# Substitutions in an antibody Fv against a thermonuclease family protein

The target was a thermonuclease family protein from an Omnitrophica bacterium.

Target sequence: MTQTQRNTTLTLLLLTAAIVGALVERTPSPSSQIPTDQALSGTVLTVADGDTMTLRVDGQKVKVRLQGIDCPERQQAYGQEAGDFIREQVQGEQVEVRKLGVDQYDRVLGEVFLNGENLNKELLREGLAWWYEKHARDRTDYRDLQDEAKREGRGLWSDPDAIPPWEFRWKERE

Starting Fv, with heavy chain (HC) and light chain (LC) each numbered sequentially: VH: QVQLVQSGAEVKKPGASVKVSCKASGYTFTDSFINWVRQAPGQGLEWMGEIVPETGLAYYDEKFQGRVTMTRDTSISTAYMELSRLRSDDTAVYYCAREDIEKLDGFDYWGQGTTVTVSS VL: DIQMTQSPSFLSASVGDRVTITCRASQSDYSNFAWYQQKPEKAPKRLIYKASNLDSGVPSRFSGSGSGTEFTLTISSLQPEDFATYYCQQQQGVPPTFGQGTKLEIK

Here is the predicted structure of the unmutated complex.
Amino acid sequence: MTQTQRNTTLTLLLLTAAIVGALVERTPSPSSQIPTDQALSGTVLTVADGDTMTLRVDGQKVKVRLQGIDCPERQQAYGQEAGDFIREQVQGEQVEVRKLGVDQYDRVLGEVFLNGENLNKELLREGLAWWYEKHARDRTDYRDLQDEAKREGRGLWSDPDAIPPWEFRWKERE
Amino acid sequence: QVQLVQSGAEVKKPGASVKVSCKASGYTFTDSFINWVRQAPGQGLEWMGEIVPETGLAYYDEKFQGRVTMTRDTSISTAYMELSRLRSDDTAVYYCAREDIEKLDGFDYWGQGTTVTVSS
Amino acid sequence: DIQMTQSPSFLSASVGDRVTITCRASQSDYSNFAWYQQKPEKAPKRLIYKASNLDSGVPSRFSGSGSGTEFTLTISSLQPEDFATYYCQQQQGVPPTFGQGTKLEIK
């Protein structure tokens, strides 16, 4: 399966999800996936990379880090593709965030939803992010999505010698 | 080194418009928010609005809503602020200032300022 | 809007003095404060970001502190080149607002 076929499949899936999302949104509510005491929503102002974005929430700028995954660095193979994948979908759009915490850099850690679609999971499914087991050990659904992407040779998994971003960052320091 | 260079001084009559430019260099233009701040003679700093260079989204202070338009041209790393229906109390120095999109820690680099004088 | 009130608005001090400028926010819990120095006919220059972090190249006699609704800028030993107007700014709320300024004169 070529990168073009995967991109075409992804595009059709997202367009299909948007069309189905409009029909399905009459039945299920996207907000039902996010606890009310952990939910926030806002317009995406910028996408720094595949796992980091800035929202405007009630007028305030809020940095969001996609919890439980790690996208390739910008200078790493598939880093640009991960960023483009998210940016093309969410830039300027309203998203919902399931807040799971705040890190030492004052980023909201969470899962990001566009029209009910979990983007943390979409990145894993498309081979554009790694499951970050150290910080998300209980997320066997993330593991399963990563394993599916590996079996299908999607995105970064088309390279049998792919290294995780945390190893890439450590080697850059050498 | 990061640098913001603004267009030159302007003298305008009441009712006219002014468009100030702010050319960025020394960094990736889309890695910042560009803010516009004005300062009337002898007065403090007044935030007018911001633009997101990557998308062109702009957010204005209510005081200026309907009179201000902020735009950019990413091909030349330049932001613009246009203020219409000028009044004498719009006489001020107009600054552009950048905020790093990652740090969100205030305005770390400022343009030199553009003096706009509105007189009849 | 979050109102930022600086105190004092005007301050006269001698070289070597310890100077403190206070900024109060109308709403609490904003650690995303910046302090700016502006000399006559110049653009503002950031001194402090996130309440207490010194910007690159700023002399160590400058320091910032505070949390909640009250923040301070301190100059530990005033120098002649510190004659300027100082502004605080909050970046947490919208619009990001400045204090009215504190004009510091050297006696």

All structures and effects on binding here were computed rather than measured, so they are at best reasonable estimates.

## Round 1: HC Phe33→Leu

The HC Phe33→Leu variant was predicted to engage the target less strongly than the starting design did. In CDR-H1, Phe33 had rested against target Leu45, Thr46 and Lys61; with leucine, no reliable binding arrangement emerged. Leucine is also hydrophobic, so the ring's broad, flat face probably mattered. The starting Fv remained the working design.

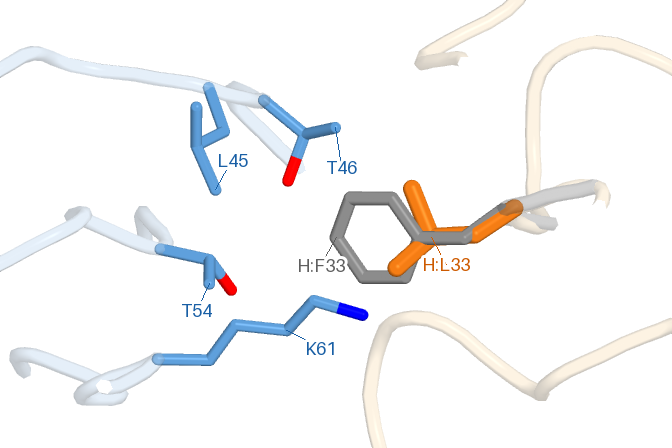
HC Phe33→Leu overlaid on the earlier pose, with the old side chain gray, the new one orange, and target Leu45, Thr46, Thr54 and Lys61 blue. Here and below, any dashes link polar atoms that lie close in one sampled model; the text counts only contacts that most of the models share.

## Round 2: HC Phe33→His + HC Val52→Asn + LC Val94→Leu

This combination amounted to a downgrade in predicted binding. It put polar groups at HC 33 and at HC 52 in CDR-H2, both previously against target Leu45, and enlarged the CDR-L3 residue beside target Gly59. The variant could not be placed with confidence. Poorer hydrophobic cover for Leu45 was a plausible cause, although no single substitution could be blamed.

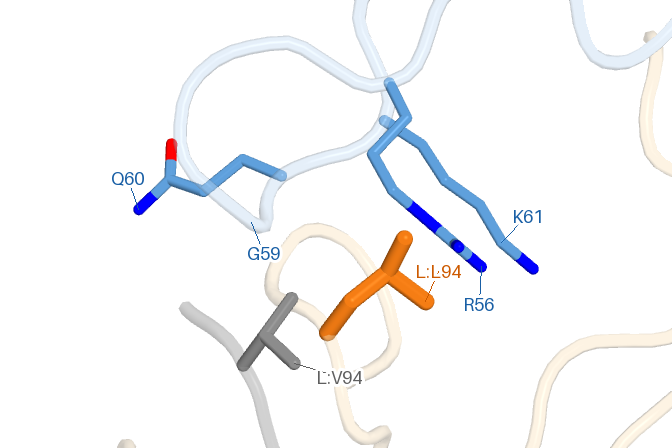
LC Val94→Leu with target Arg56, Gly59, Gln60 and Lys61.

## Round 3: HC Glu50→Trp

The HC Glu50→Trp variant's predicted affinity decreased. Glu50, in CDR-H2, had formed salt bridges with both target Arg56 and Lys61. Bulky, uncharged tryptophan could replace neither, which may explain why the modelled complex became uncertain. Glutamate stayed.

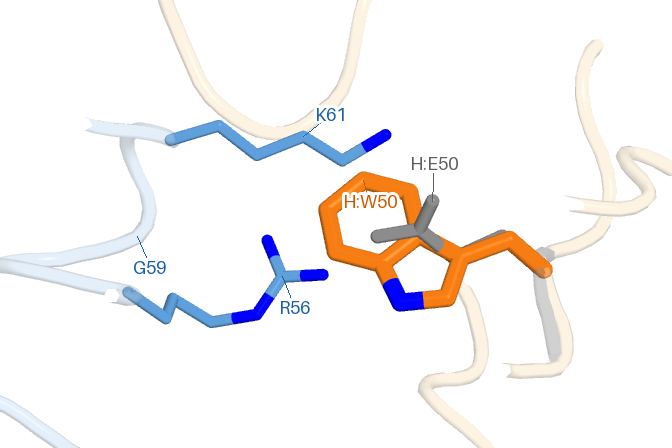
HC Glu50→Trp overlaid on the earlier pose, with target Arg56, Gly59 and Lys61.

## Round 4: HC Ile101→Val

The HC Ile101→Val variant was predicted to engage the target far more strongly than the working design did. This CDR-H3 residue lay against target Thr46 both before and after losing one carbon. Elsewhere, HC Tyr59 gained contact with target Gly59 and HC Glu102 formed a salt bridge with target Arg74, while HC Glu54 lost its bridge to target Arg87. The smaller side chain may have let the loops settle differently. This variant became the working design.

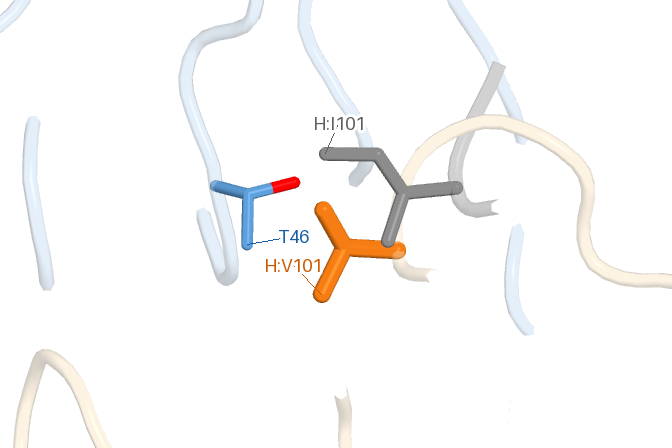
HC Ile101→Val with target Thr46.

## Round 5: HC Glu102→Gln

HC Glu102→Gln was roughly neutral for computed binding. Glutamine kept this CDR-H3 position's backbone hydrogen bond to target Lys63 but lost the contact with Ala48 and the salt bridge with Arg74. That bridge therefore seemed dispensable, and an unlikely explanation for the previous gain. The working design kept glutamate.

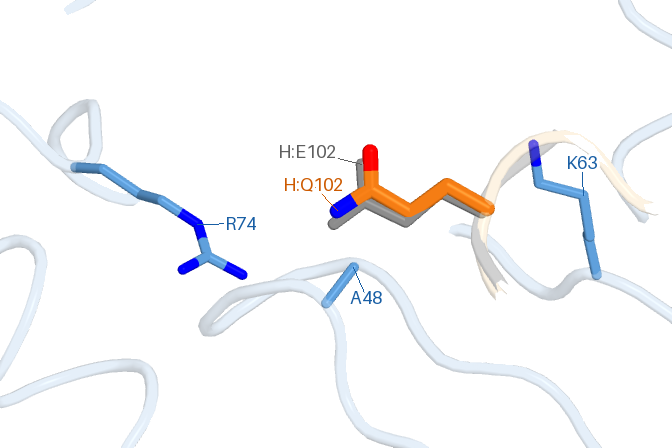
HC Glu102→Gln with target Ala48, Lys63 and Arg74.

## Round 6: HC Leu57→Tyr

The HC Leu57→Tyr variant's predicted affinity fell sharply. Leu57, in CDR-H2, had only grazed target Thr43 and Gly92, yet tyrosine left the binding mode unresolved. The larger ring may have lacked room, but such faint contacts did not explain the size of the loss.

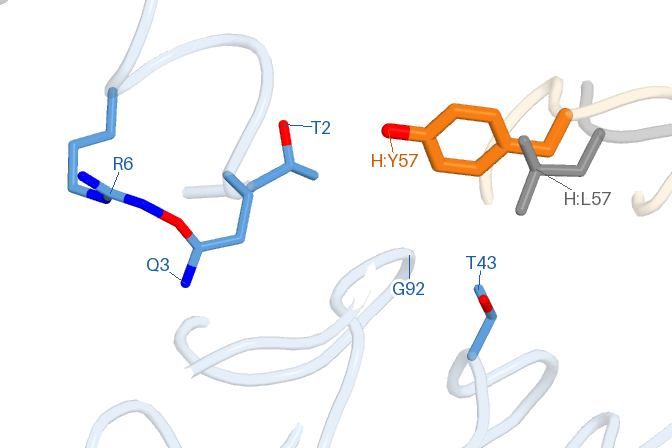
HC Leu57→Tyr with target Thr2, Gln3, Arg6, Thr43 and Gly92.

## Round 7: HC Glu50→Ile

The HC Glu50→Ile variant was modelled as engaging the target far less strongly than the working design did. Isoleucine offered no charge to pair with target Arg56 and Lys61, and no dependable complex emerged. Two differently shaped hydrophobic residues had now fared poorly here, suggesting that the missing carboxylate mattered more than bulk.

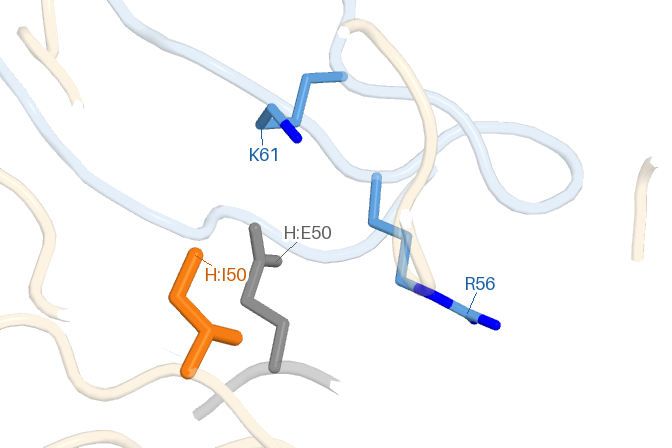
HC Glu50→Ile with target Arg56 and Lys61.

## Round 8: HC Glu54→Gln

HC Glu54→Gln counted as an upgrade to predicted binding. Having lost its salt bridge in round 4, this CDR-H2 glutamate had simply leaned on target Gln91. Glutamine kept that contact, reached target Thr46, hydrogen-bonded to the backbone of target Val47 and made a backbone hydrogen bond to Gln91. HC Thr55 also gained contact with target Leu45, while HC Tyr59 lost target Gly59.

An amide can donate hydrogen bonds, which a carboxylate cannot, and this probably suited the target strand. The substitution was carried forward.

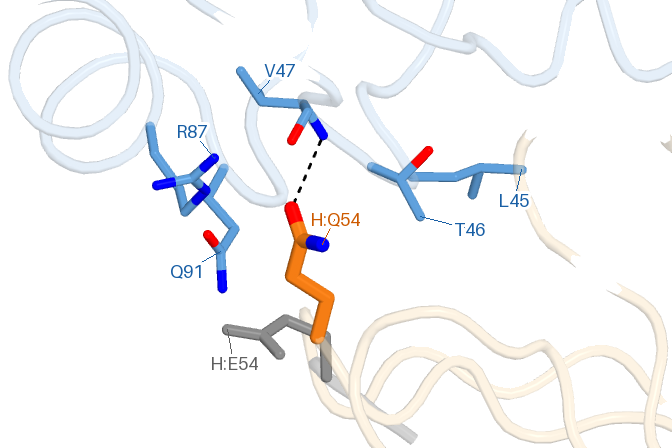
HC Glu54→Gln with target Leu45, Thr46, Val47, Arg87 and Gln91.

## Round 9: HC Gln54→Ala + HC Leu57→Asp + LC Val94→Leu

This variant's computed affinity decreased. Alanine at HC 54 lost both hydrogen bonds and merely brushed target Leu45, Thr46 and Gln91. Of leucine's glancing contacts at HC 57, aspartate retained only target Thr43, and LC 94 traded target Gly59 for Arg56. The lost hydrogen bonds offered the simplest explanation, though the three effects could not be separated.

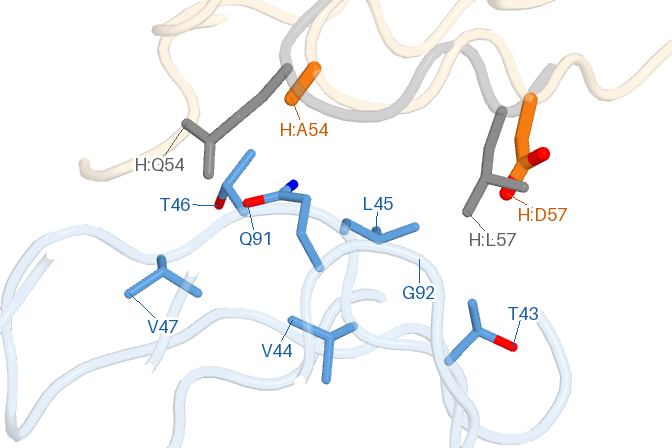
HC Gln54→Ala + HC Leu57→Asp with target Thr43 through Val47, Gln91 and Gly92.

## Round 10: HC Val52→Ser + HC Gln54→His + HC Val101→Leu

This variant was predicted to engage the target far less strongly than the working design did. All three original residues had met one target strand: HC Val52 at Leu45, HC Gln54 at Thr46 and Val47, and HC Val101 at Thr46. Their replacements could not be positioned reliably. The fit along that strand may have been disturbed by any or all of them.

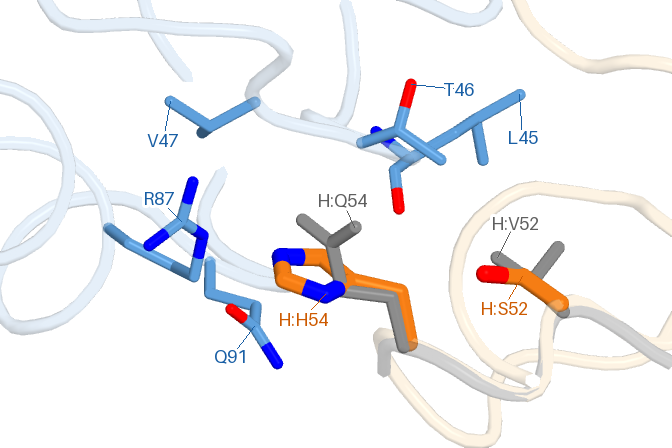
HC Gln54→His + HC Val52→Ser overlaid on the earlier pose, with target Leu45, Thr46, Val47, Arg87 and Gln91.

## Round 11: LC Val94→Ile

LC Val94→Ile was an essentially neutral substitution for predicted binding. Isoleucine sat against target Gly59 just as valine had, and its extra carbon found no new partner. The working design was unchanged.

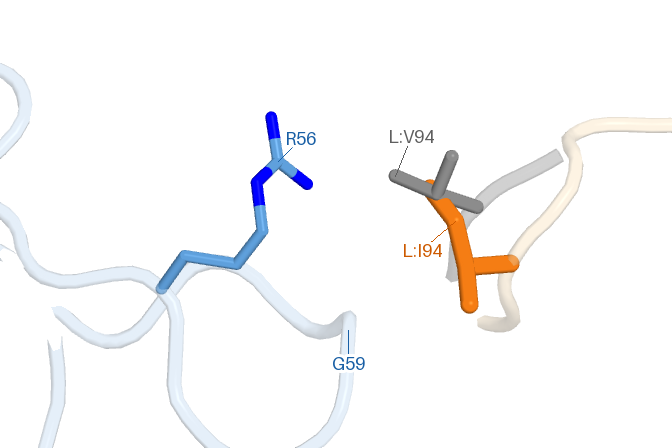
LC Val94→Ile with target Arg56 and Gly59.

## Round 12: LC Gln92→Phe + LC Gly93→Lys + LC Val94→Ile

This CDR-L3 variant's predicted affinity increased. LC Gln92 and Gly93 had scarcely reached target Gln60, whereas Phe92 and Lys93 both packed against it, and the lysine formed a salt bridge with target Asp58. LC Ile94 kept the contact with target Gly59, added a backbone-to-backbone hydrogen bond to it and reached target Arg56.

Since isoleucine alone had been neutral, the gain probably required one or both of its new neighbors, perhaps by drawing CDR-L3 against the target loop. All three substitutions entered the working design.

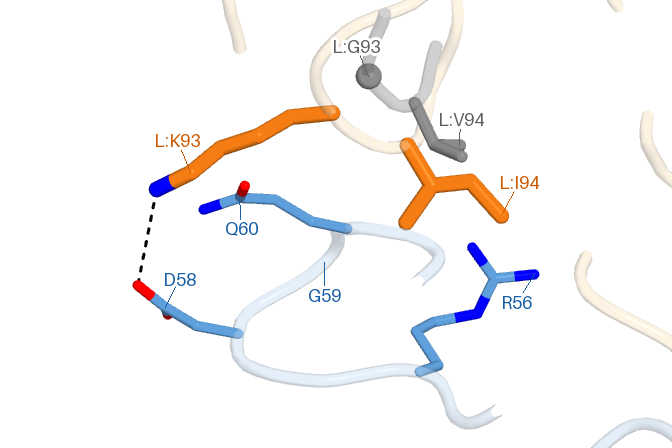
LC Val94→Ile + LC Gly93→Lys with target Arg56, Asp58, Gly59 and Gln60.

## Round 13: HC Val52→Asn + HC Tyr59→Phe + HC Leu104→Val

This set was a large downgrade to modelled binding. HC Val52 had contacted target Leu45, HC Tyr59 had covered target Leu45 and Arg56, and HC Leu104, in CDR-H3, had lain against target Lys61 and Lys63. The substitutions respectively added polarity, removed a hydroxyl and shortened a side chain, leaving no trustworthy complex. Every variant with a polar residue at HC 52 had lost ground, but each also carried other changes.

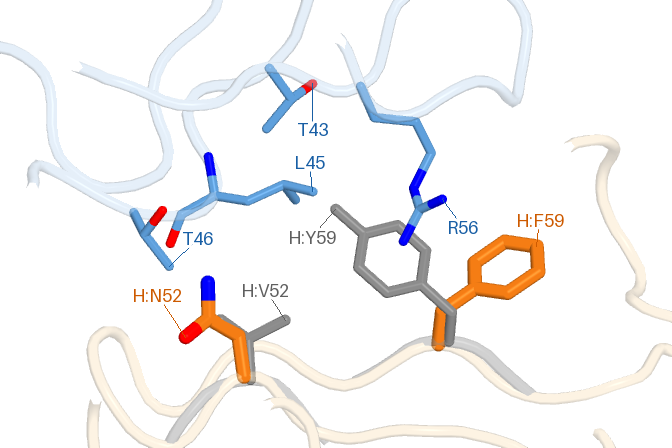
HC Tyr59→Phe + HC Val52→Asn overlaid on the earlier pose, with target Thr43, Leu45, Thr46 and Arg56.

## Round 14: LC Asp55→Ala

The LC Asp55→Ala variant's predicted affinity was about maintained. Neither residue at this CDR-L2 position made a lasting contact with the target. HC Tyr59 lost its contact with target Leu45 at no evident cost. The substitution was not adopted.

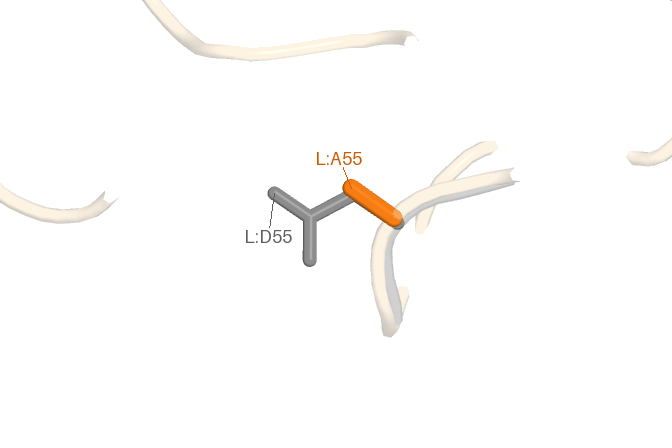
LC Asp55→Ala with the earlier binder overlaid on the new pose and no target residue near enough to draw.

## The resulting design

The best design came from round 12 and carried HC Glu54→Gln + HC Ile101→Val + LC Gln92→Phe + LC Gly93→Lys + LC Val94→Ile. It was predicted to bind far better than the starting Fv, through a confidently modelled interface.

Final sequence: VH: QVQLVQSGAEVKKPGASVKVSCKASGYTFTDSFINWVRQAPGQGLEWMGEIVPQTGLAYYDEKFQGRVTMTRDTSISTAYMELSRLRSDDTAVYYCAREDVEKLDGFDYWGQGTTVTVSS VL: DIQMTQSPSFLSASVGDRVTITCRASQSDYSNFAWYQQKPEKAPKRLIYKASNLDSGVPSRFSGSGSGTEFTLTISSLQPEDFATYYCQQQFKIPPTFGQGTKLEIK

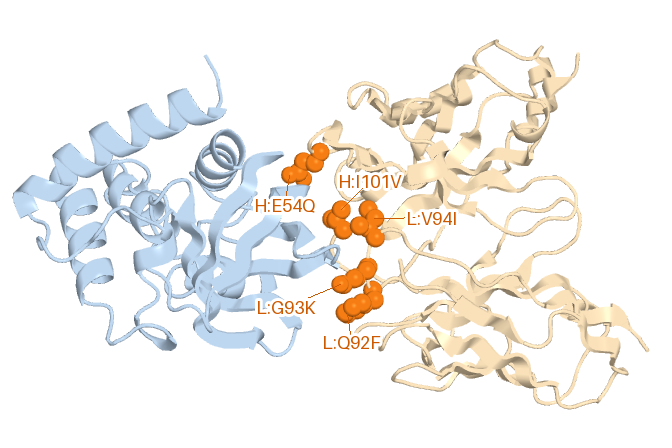
The whole final complex, with the target pale blue, the binder pale orange and side chains that differ from the start as orange spheres.

## What this target wants from a binder

The predictions favored hydrophobic cover around target Leu45 and Thr46, supplied by an aromatic HC Phe33 together with HC Val52, Thr55 and Tyr59. Beside these, a neutral amide at HC 54 suited the backbone of target Val47. At HC 101, valine was much preferred to isoleucine, although it was not among the final design's main contacts.

The target's basic patch called for acidic partners: HC Glu50 paired with Arg56 and Lys61, and HC Glu99, never varied, with Lys61. HC Leu104 lay along target Lys61 and Lys63, while HC 102 made its backbone hydrogen bond with or without a charge. Around target Asp58 to Gln60, the predictions favored aromatic, positive and branched hydrophobic residues at LC 92, 93 and 94, taken together.

They disfavored hydrophobic replacements for HC Glu50, leucine at HC 33 and tyrosine at HC 57. Less certainly, because the evidence came from combined substitutions, they also argued against polar residues at HC 52 and against alanine or histidine at HC 54.